The target was NADPH-dependent 1-acyldihydroxyacetone phosphate reductase from Hypocreomycetidae, possibly a single domain of it.

Target sequence: MGIPANKKTVLITGCTPGGIGHALAREFHAKGLHVIATARRPEVLKDLSDLGLTTLPLDVTNAESIATCKKDVAELTGGRLDFLVNNA

Starting minibinder sequence: QNFDIPDDRIVARIVVPPFPGKDGRPLTRAEAEENARFIVEIFTKALKEAAKNKPLLARFELRYRNGTPFVETHVAILN

Computed backbone of the complex, before any changes:
């Protein structure tokens, strides 16, 4: 199932708890966006997935991980992503 | 004041370009500015939460790369 119509989407890299990316994910979600939050190990993002955010693994230093994440995001968004937050 | 944040004080460089969707049409300047204001509002609240009790400096710029607008954010958390 894709993103609800008329809801903007944002992909955020580096969402490990305690950092700026994690806070951004929560605030974008509070503002009504569909958030795709990423971390190298997405199990650390369980609090976000429990709130209904989408979580995906992403290792920005690994080309295969990047390619997989891009494919998953394209499938989830139907090829439309409104914002990308590069929080390396 | 238009102070730059010194490089040794920067703790994050965050880039938020809008993606062209399948529509492919570039944003107008007005649309890019509206998106930038929206981004600044969200970032400000999230950065304050992440900084907890510490003061922070944040500089936001609306910039263009190959005709695509993006927001560049430089963040320093003081102390």
């Amino acid at each position: 199932m894709g993103i609800p119509a008329n809801k903007k989407t944002v992909l955020i890299t580096g969402c490990t708890p305690g950092g700026i990316g994690h806070a951004l994910a929560r605030e974008f979600h509070a503002k009504g966006l569909h958030v795709i939050a990423t971390a190298r190990r997405p199990e650390v993002l369980k609090d976000l997935s429990d709130l209904g955010l989408t979580t995906l693994p992403l290792d920005v230093t690994n080309a295969e991980s990047i390619a997989t994440c891009k494919k998953d995001v394209a499938e989830l968004t139907g090829g439309r992503l409104d914002f990308l937050v590069n929080n390396a | 004041q238009n102070f730059d944040i010194p490089d040794d004080r920067i703790v994050a460089r965050i880039v938020v370009p809008p993606f062209p969707g399948k529509d492919g049409r570039p944003l107008t300047r007005a649309e890019a500015e509206e998106n930038a204001r929206f981004i600044v509002e969200i970032f400000t609240k999230a950065l304050k939460e992440a900084a907890k009790n510490k003061p922070l400096l944040a500089r936001f710029e609306l910039r263009y790369r190959n005709g695509t607008p993006f927001v560049e954010t430089h963040v320093a958390i003081l102390n």

Nothing here was measured: every structure and every effect on binding was a computed prediction.

Once F19L was made, the predicted interaction with the target was greatly strengthened. In a binder loop, Phe19 had packed against the target's Leu81 and Leu84 and formed a backbone hydrogen bond with Asp82. Leu19 lacked that bond but kept both leucine contacts and added Phe83, so a smaller, branched side chain may have fitted this hydrophobic patch better. This design became the running best.

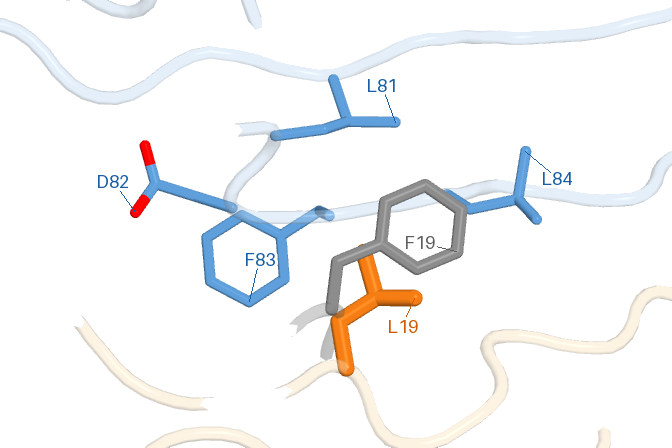
F19L beside target Leu81, Asp82, Phe83 and Leu84, with the old side chain in gray, the new one in orange and target residues in blue. Here and below, any dashes link polar atoms that lie close in one sampled model; a bond that most other predictions lack is treated as absent in the text.

On the matter of P17D, modelled binding was essentially unaffected. Pro17, in the binder's first strand, had rested against target Leu84. Aspartate has the backbone NH that proline lacks, and Asp17 formed a backbone hydrogen bond with Leu84 instead. The exchange apparently broke even and was not kept.

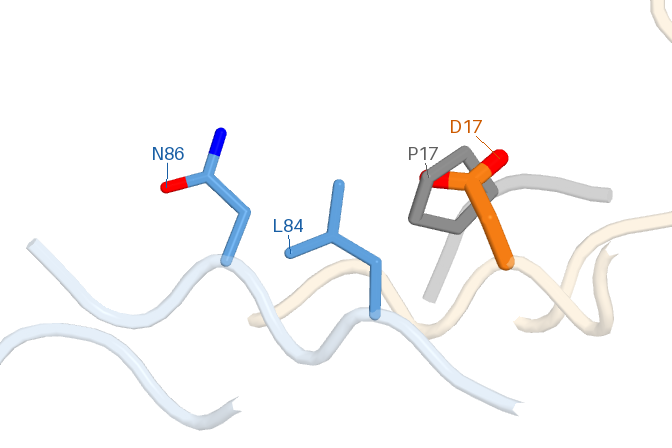
P17D with target Leu84 and Asn86.

The next design carried N35K, and the predicted outcome for binding was a steep decline. Asn35, in the binder's first helix, had packed against target Phe83. With lysine, the binder could not be placed reliably. A long, charged side chain may have been hard to accommodate beside that ring.

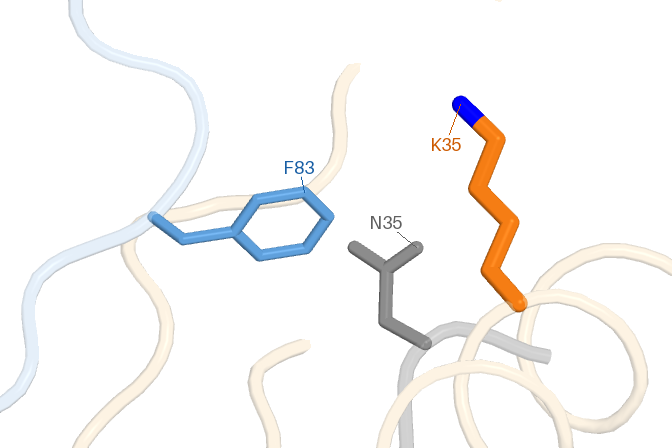
N35K with target Phe83.

By the model's reckoning, the K22R variant was a stronger binder than the running best. Lys22, in a binder loop, had lain against target Arg80 despite their like charges. Arg22 stayed there, but added a salt bridge to Asp82 and a hydrogen bond to the backbone of Lys7, plausibly through its broad guanidinium group. The substitution was carried forward.

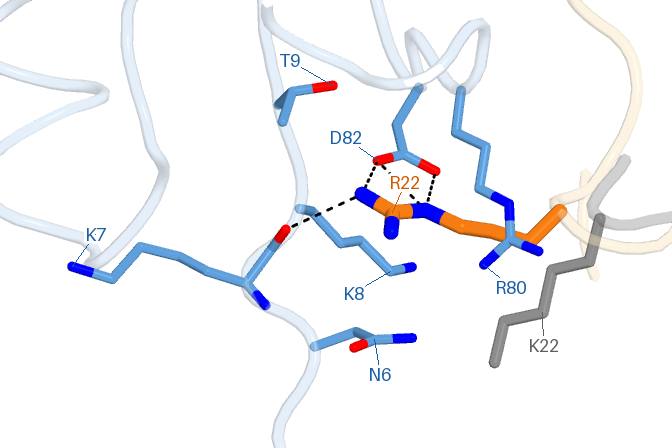
K22R with nearby target residues, including Lys7, Arg80 and Asp82.

For the V15I variant, predicted binding deteriorated. Both residues made the same backbone hydrogen bond from the binder's strand to target Asn86, so the local contacts did not explain the decline. Farther away, Arg22 lost its links to target Lys7 and Asp82, though whether that mattered was unclear. Valine stayed.

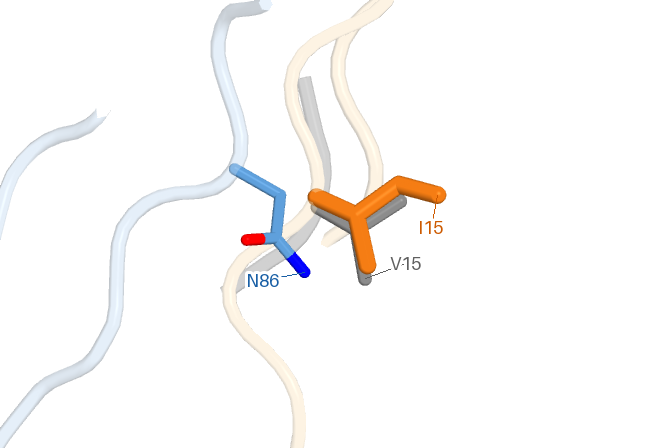
V15I with target Asn86.

With K45P in place, the computed interaction was severely undermined. Lys45, in the binder's helix, had packed against target Glu27, close to the like-charged Lys31. The proline variant had no dependable bound arrangement. Proline cannot donate a helical backbone hydrogen bond, so it probably distorted the helix.

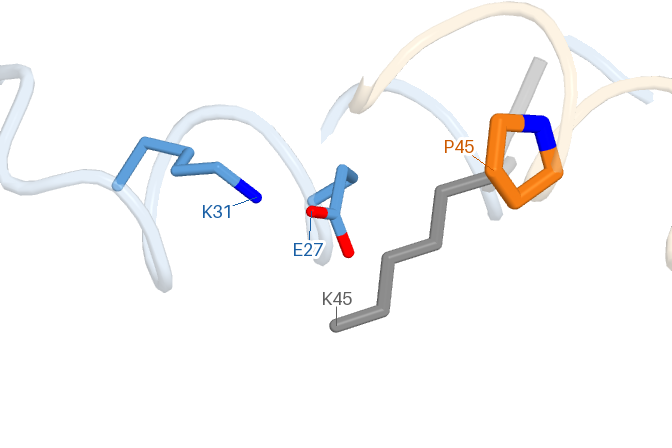
K45P, with the variant laid onto the earlier design's pose, near target Glu27 and Lys31.

As for I14L, predicted binding suffered badly. Ile14, on the binder's strand, had touched target Asn87, whereas Leu14 also reached Ile20 and Leu24. The wider contact did not account for the loss. Isoleucine's branching near the backbone favors strands, which may have counted for more than extra reach.

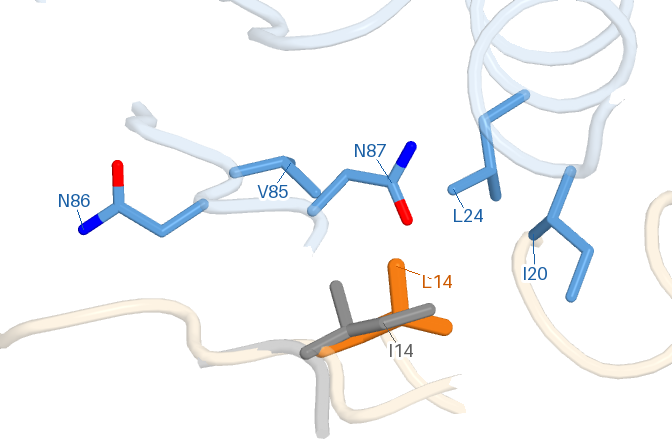
I14L with target Ile20, Leu24, Val85, Asn86 and Asn87.

Another design introduced L47N, and the modelled result was a sharp drop in binding. Leu47, on the binder's helix, had packed against target Ile20, which Asn47 only grazed. The binder's Val75 also lost Ile20, and its Phe43 lost Phe28. A polar side chain was evidently a poor partner for this hydrophobic spot.

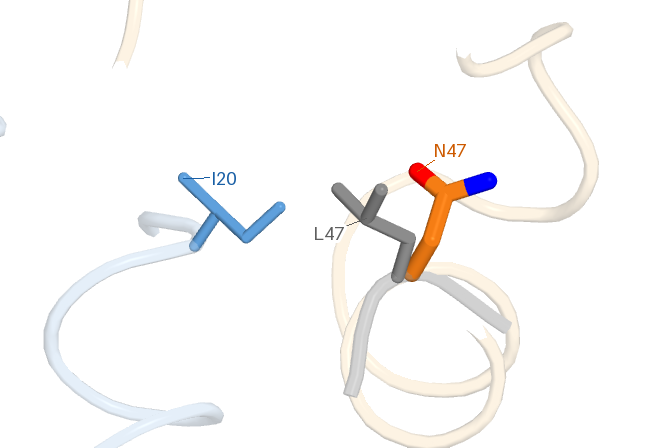
L47N with target Ile20.

The model rated the I42V variant about as good a binder as the running best. Like isoleucine, Val42 packed from the binder's helix against target Glu27, Phe28 and Lys31, while the binder's Phe38 gained contact with Phe28. The missing methyl group seemed dispensable, but the design was not adopted.

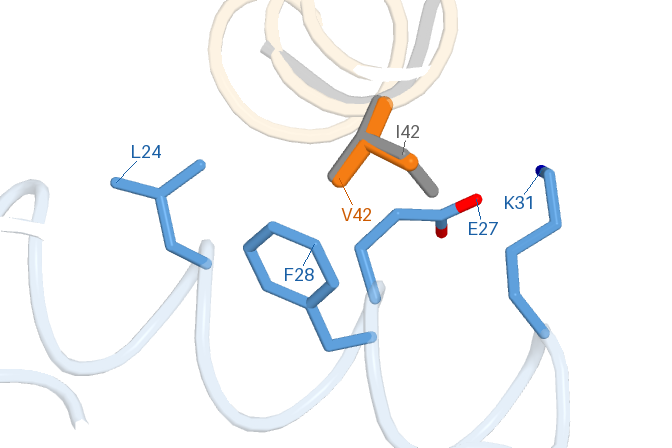
I42V with target Leu24, Glu27, Phe28 and Lys31.

For the A12P variant, binding was predicted to weaken. Ala12, in the binder's strand, had only brushed target Ile20. Pro12 made no lasting contact, and the binder's Val75 lost Ile20 too. Since alanine had contributed so little directly, proline's constraint on the strand backbone was the likelier cause.

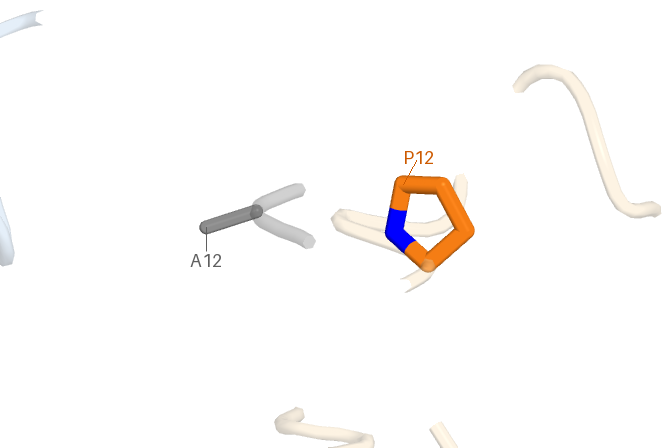
A12P, with the old binder laid onto the new pose and no target residue close enough to draw.

Once A12Q, P18L and I42V were made together, the predicted interaction was strengthened. On the binder's strand, Gln12 traded alanine's faint touch on target Ile20 for a hydrogen bond to Asn87, and Leu18 packed against Phe83, where proline had made no stable contact. Val42 kept isoleucine's partners.

Because I42V alone had been neutral, the gain probably involved one or both strand substitutions, though neither was isolated. It came even as Arg22 lost its bonds to target Lys7 and Asp82. All three substitutions entered the running best.

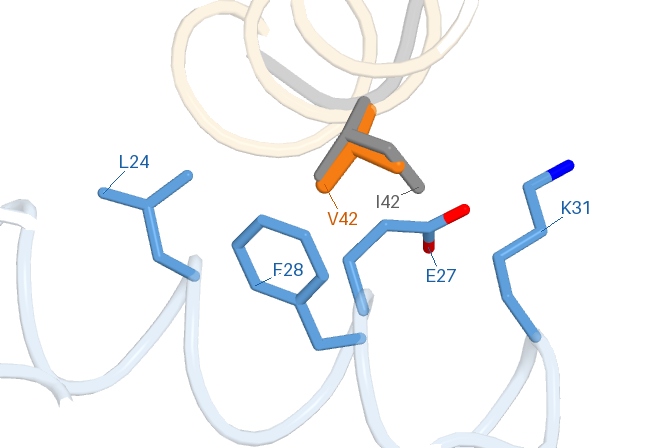
I42V, one of this design's three substitutions, with target Leu24, Glu27, Phe28 and Lys31.

In the case of R37D, computed binding was much the same. Neither arginine nor aspartate at this position on the binder's helix held a contact with the target, which presumably explained why reversing the charge mattered so little. Arg37 was retained.

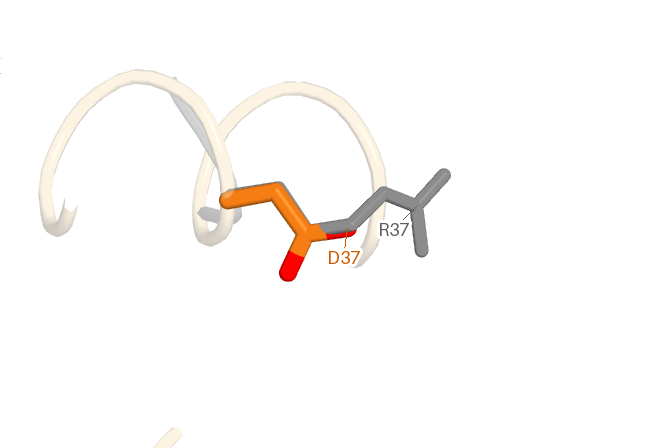
R37D, with no target residue close enough to draw.

A further design combined I14V, V16F and N35Q, and the predicted outcome was a large decline. On the binder's strand, Val14 kept target Asn87 but lost Ile20, which Ile14 had reached in the running best. Phe16 kept Val85 but exchanged Phe83 for Phe28. On the helix, Gln35 scarcely met Phe83, unlike asparagine. The binder's Leu18 also left Phe83, so poorer coverage of that ring was a plausible cause, although no single substitution could be blamed.

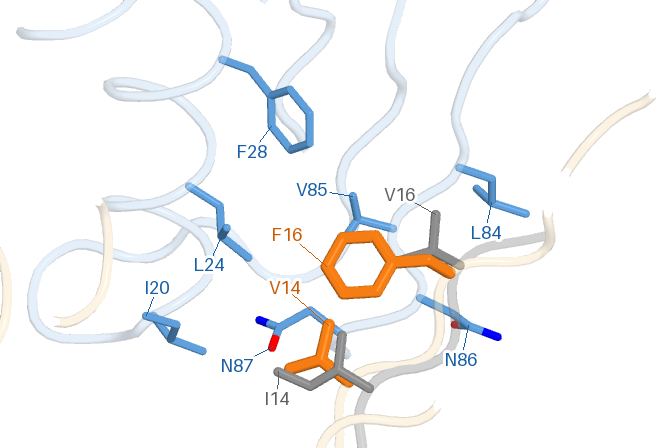
I14V and V16F with nearby target residues, including Ile20, Phe28, Val85 and Asn87.

By the model's reckoning, the V42F variant was a far weaker binder than the running best. Val42 had nestled against target Glu27, Phe28 and Lys31, but phenylalanine left the binding mode uncertain. A site that accepted valine and isoleucine probably lacked room for an aromatic ring.

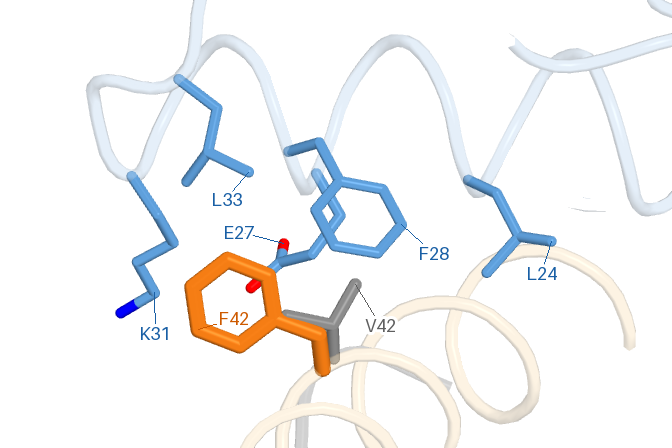
V42F with target Leu24, Glu27, Phe28, Lys31 and Leu33.

For the A46F variant, expected binding deteriorated sharply. Ala46, one turn along the binder's helix, had sat against target Ala23 and Leu24. Phenylalanine again gave no credible placement, suggesting that the two helices approached too closely here for a bulky side chain.

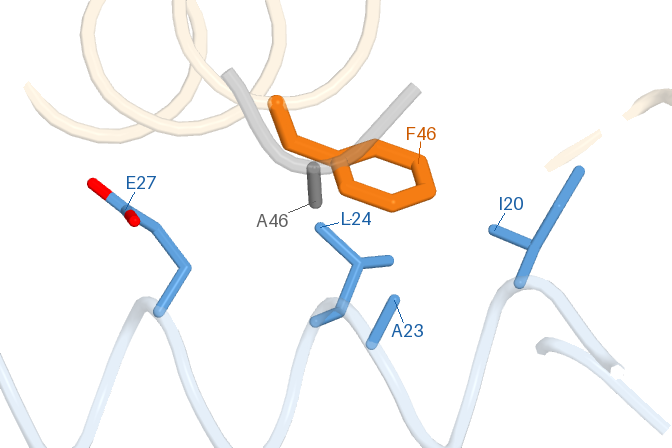
A46F with target Ile20, Ala23, Leu24 and Glu27.

After L18T, V42A and L47R were made, the modelled interaction was heavily undermined. In the binder, Thr18 gave up leucine's contact with target Phe83, Ala42 kept Phe28 and Lys31 but lost Glu27, and Arg47 hardly reached Ile20. Each removed some packing, and their shares could not be separated, though Arg47 echoed the earlier asparagine. Arg22 regained its polar bonds without rescuing the design.

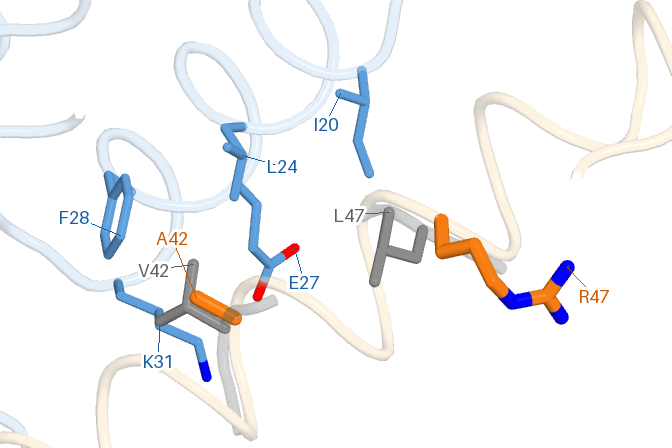
V42A and L47R with target Ile20, Leu24, Glu27, Phe28 and Lys31.

On the matter of V16I, E41G and V42M, predicted binding suffered greatly. The binder's Ile16 kept valine's contacts with target Phe83 and Val85. Gly41 lost glutamate's salt bridge to Lys31, and Met42 shifted from Glu27 and Phe28 toward Leu33 while still touching Lys31. The binder's Phe38 also lost Phe28 and Lys31. Disturbed helix packing, perhaps worsened by glycine's flexibility, seemed likely, but the substitutions were not tested singly.

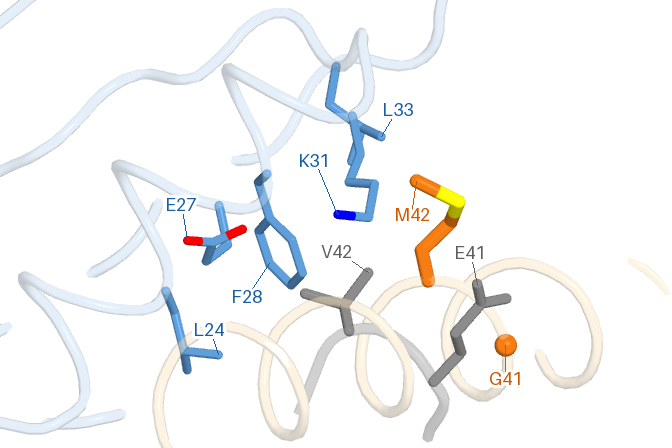
V42M and E41G with target Leu24, Glu27, Phe28, Lys31 and Leu33.

P17D was then tried on the current running best, and the predicted outcome was an improvement. As before, the binder's Asp17 replaced proline's packing on target Leu84 with a backbone hydrogen bond. This time it also hydrogen-bonded to Asn86, as did the backbone of the binder's Val15 in a new way. The substitutions adopted since its first test, perhaps the neighboring Leu18, may have let the strand settle more favorably. P17D was kept.

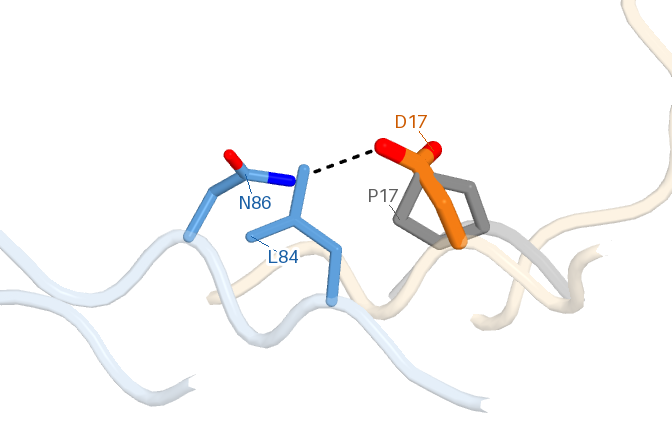
P17D with target Leu84 and Asn86.

This design was the best overall. It carried A12Q, P17D, P18L, F19L, K22R and I42V, had a confidently modelled interface, and was predicted to bind far better than the starting design.

Final sequence: QNFDIPDDRIVQRIVVDLLPGRDGRPLTRAEAEENARFIVEVFTKALKEAAKNKPLLARFELRYRNGTPFVETHVAILN

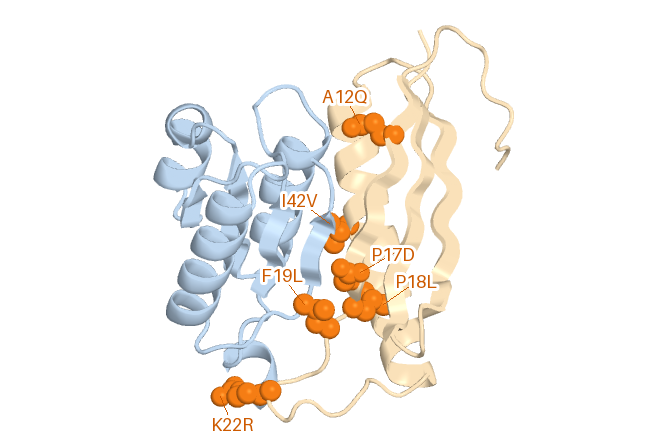
The final complex, with the target in pale blue, the binder in pale orange and side chains that differ from the start as orange spheres.

The predictions favored a binder whose strand and adjoining loop ran along target residues 81 to 87, with backbone hydrogen bonds from Val15, Asp17 and Leu19 to the target's Asn86, Leu84 and Asp82. The preferred binder side chains were isoleucine at 14, valine at 15 and 16, aspartate at 17 in the right context, and leucine at 19. Leu18 and Gln12 were supported only as part of a group, and neither Gln12 nor Arg22 held a steady contact in the final complex.

On the binder's helix, the predictions favored Asn35 beside target Phe83, hydrophobic Phe38 and Ile39 over Phe28 and Phe83, and Phe43 against Leu24. The helix did best with valine or isoleucine at 42, small alanine at 46 and leucine at 47 against target Ile20. Glu41 and Glu49 supplied salt bridges to target Lys31 and Arg26, while position 37 tolerated either charge. The predictions argued against aromatic bulk at 42 or 46, polar residues at 47, lysine at 35, proline at 12 or 45, and even the conservative swaps I14L and V15I.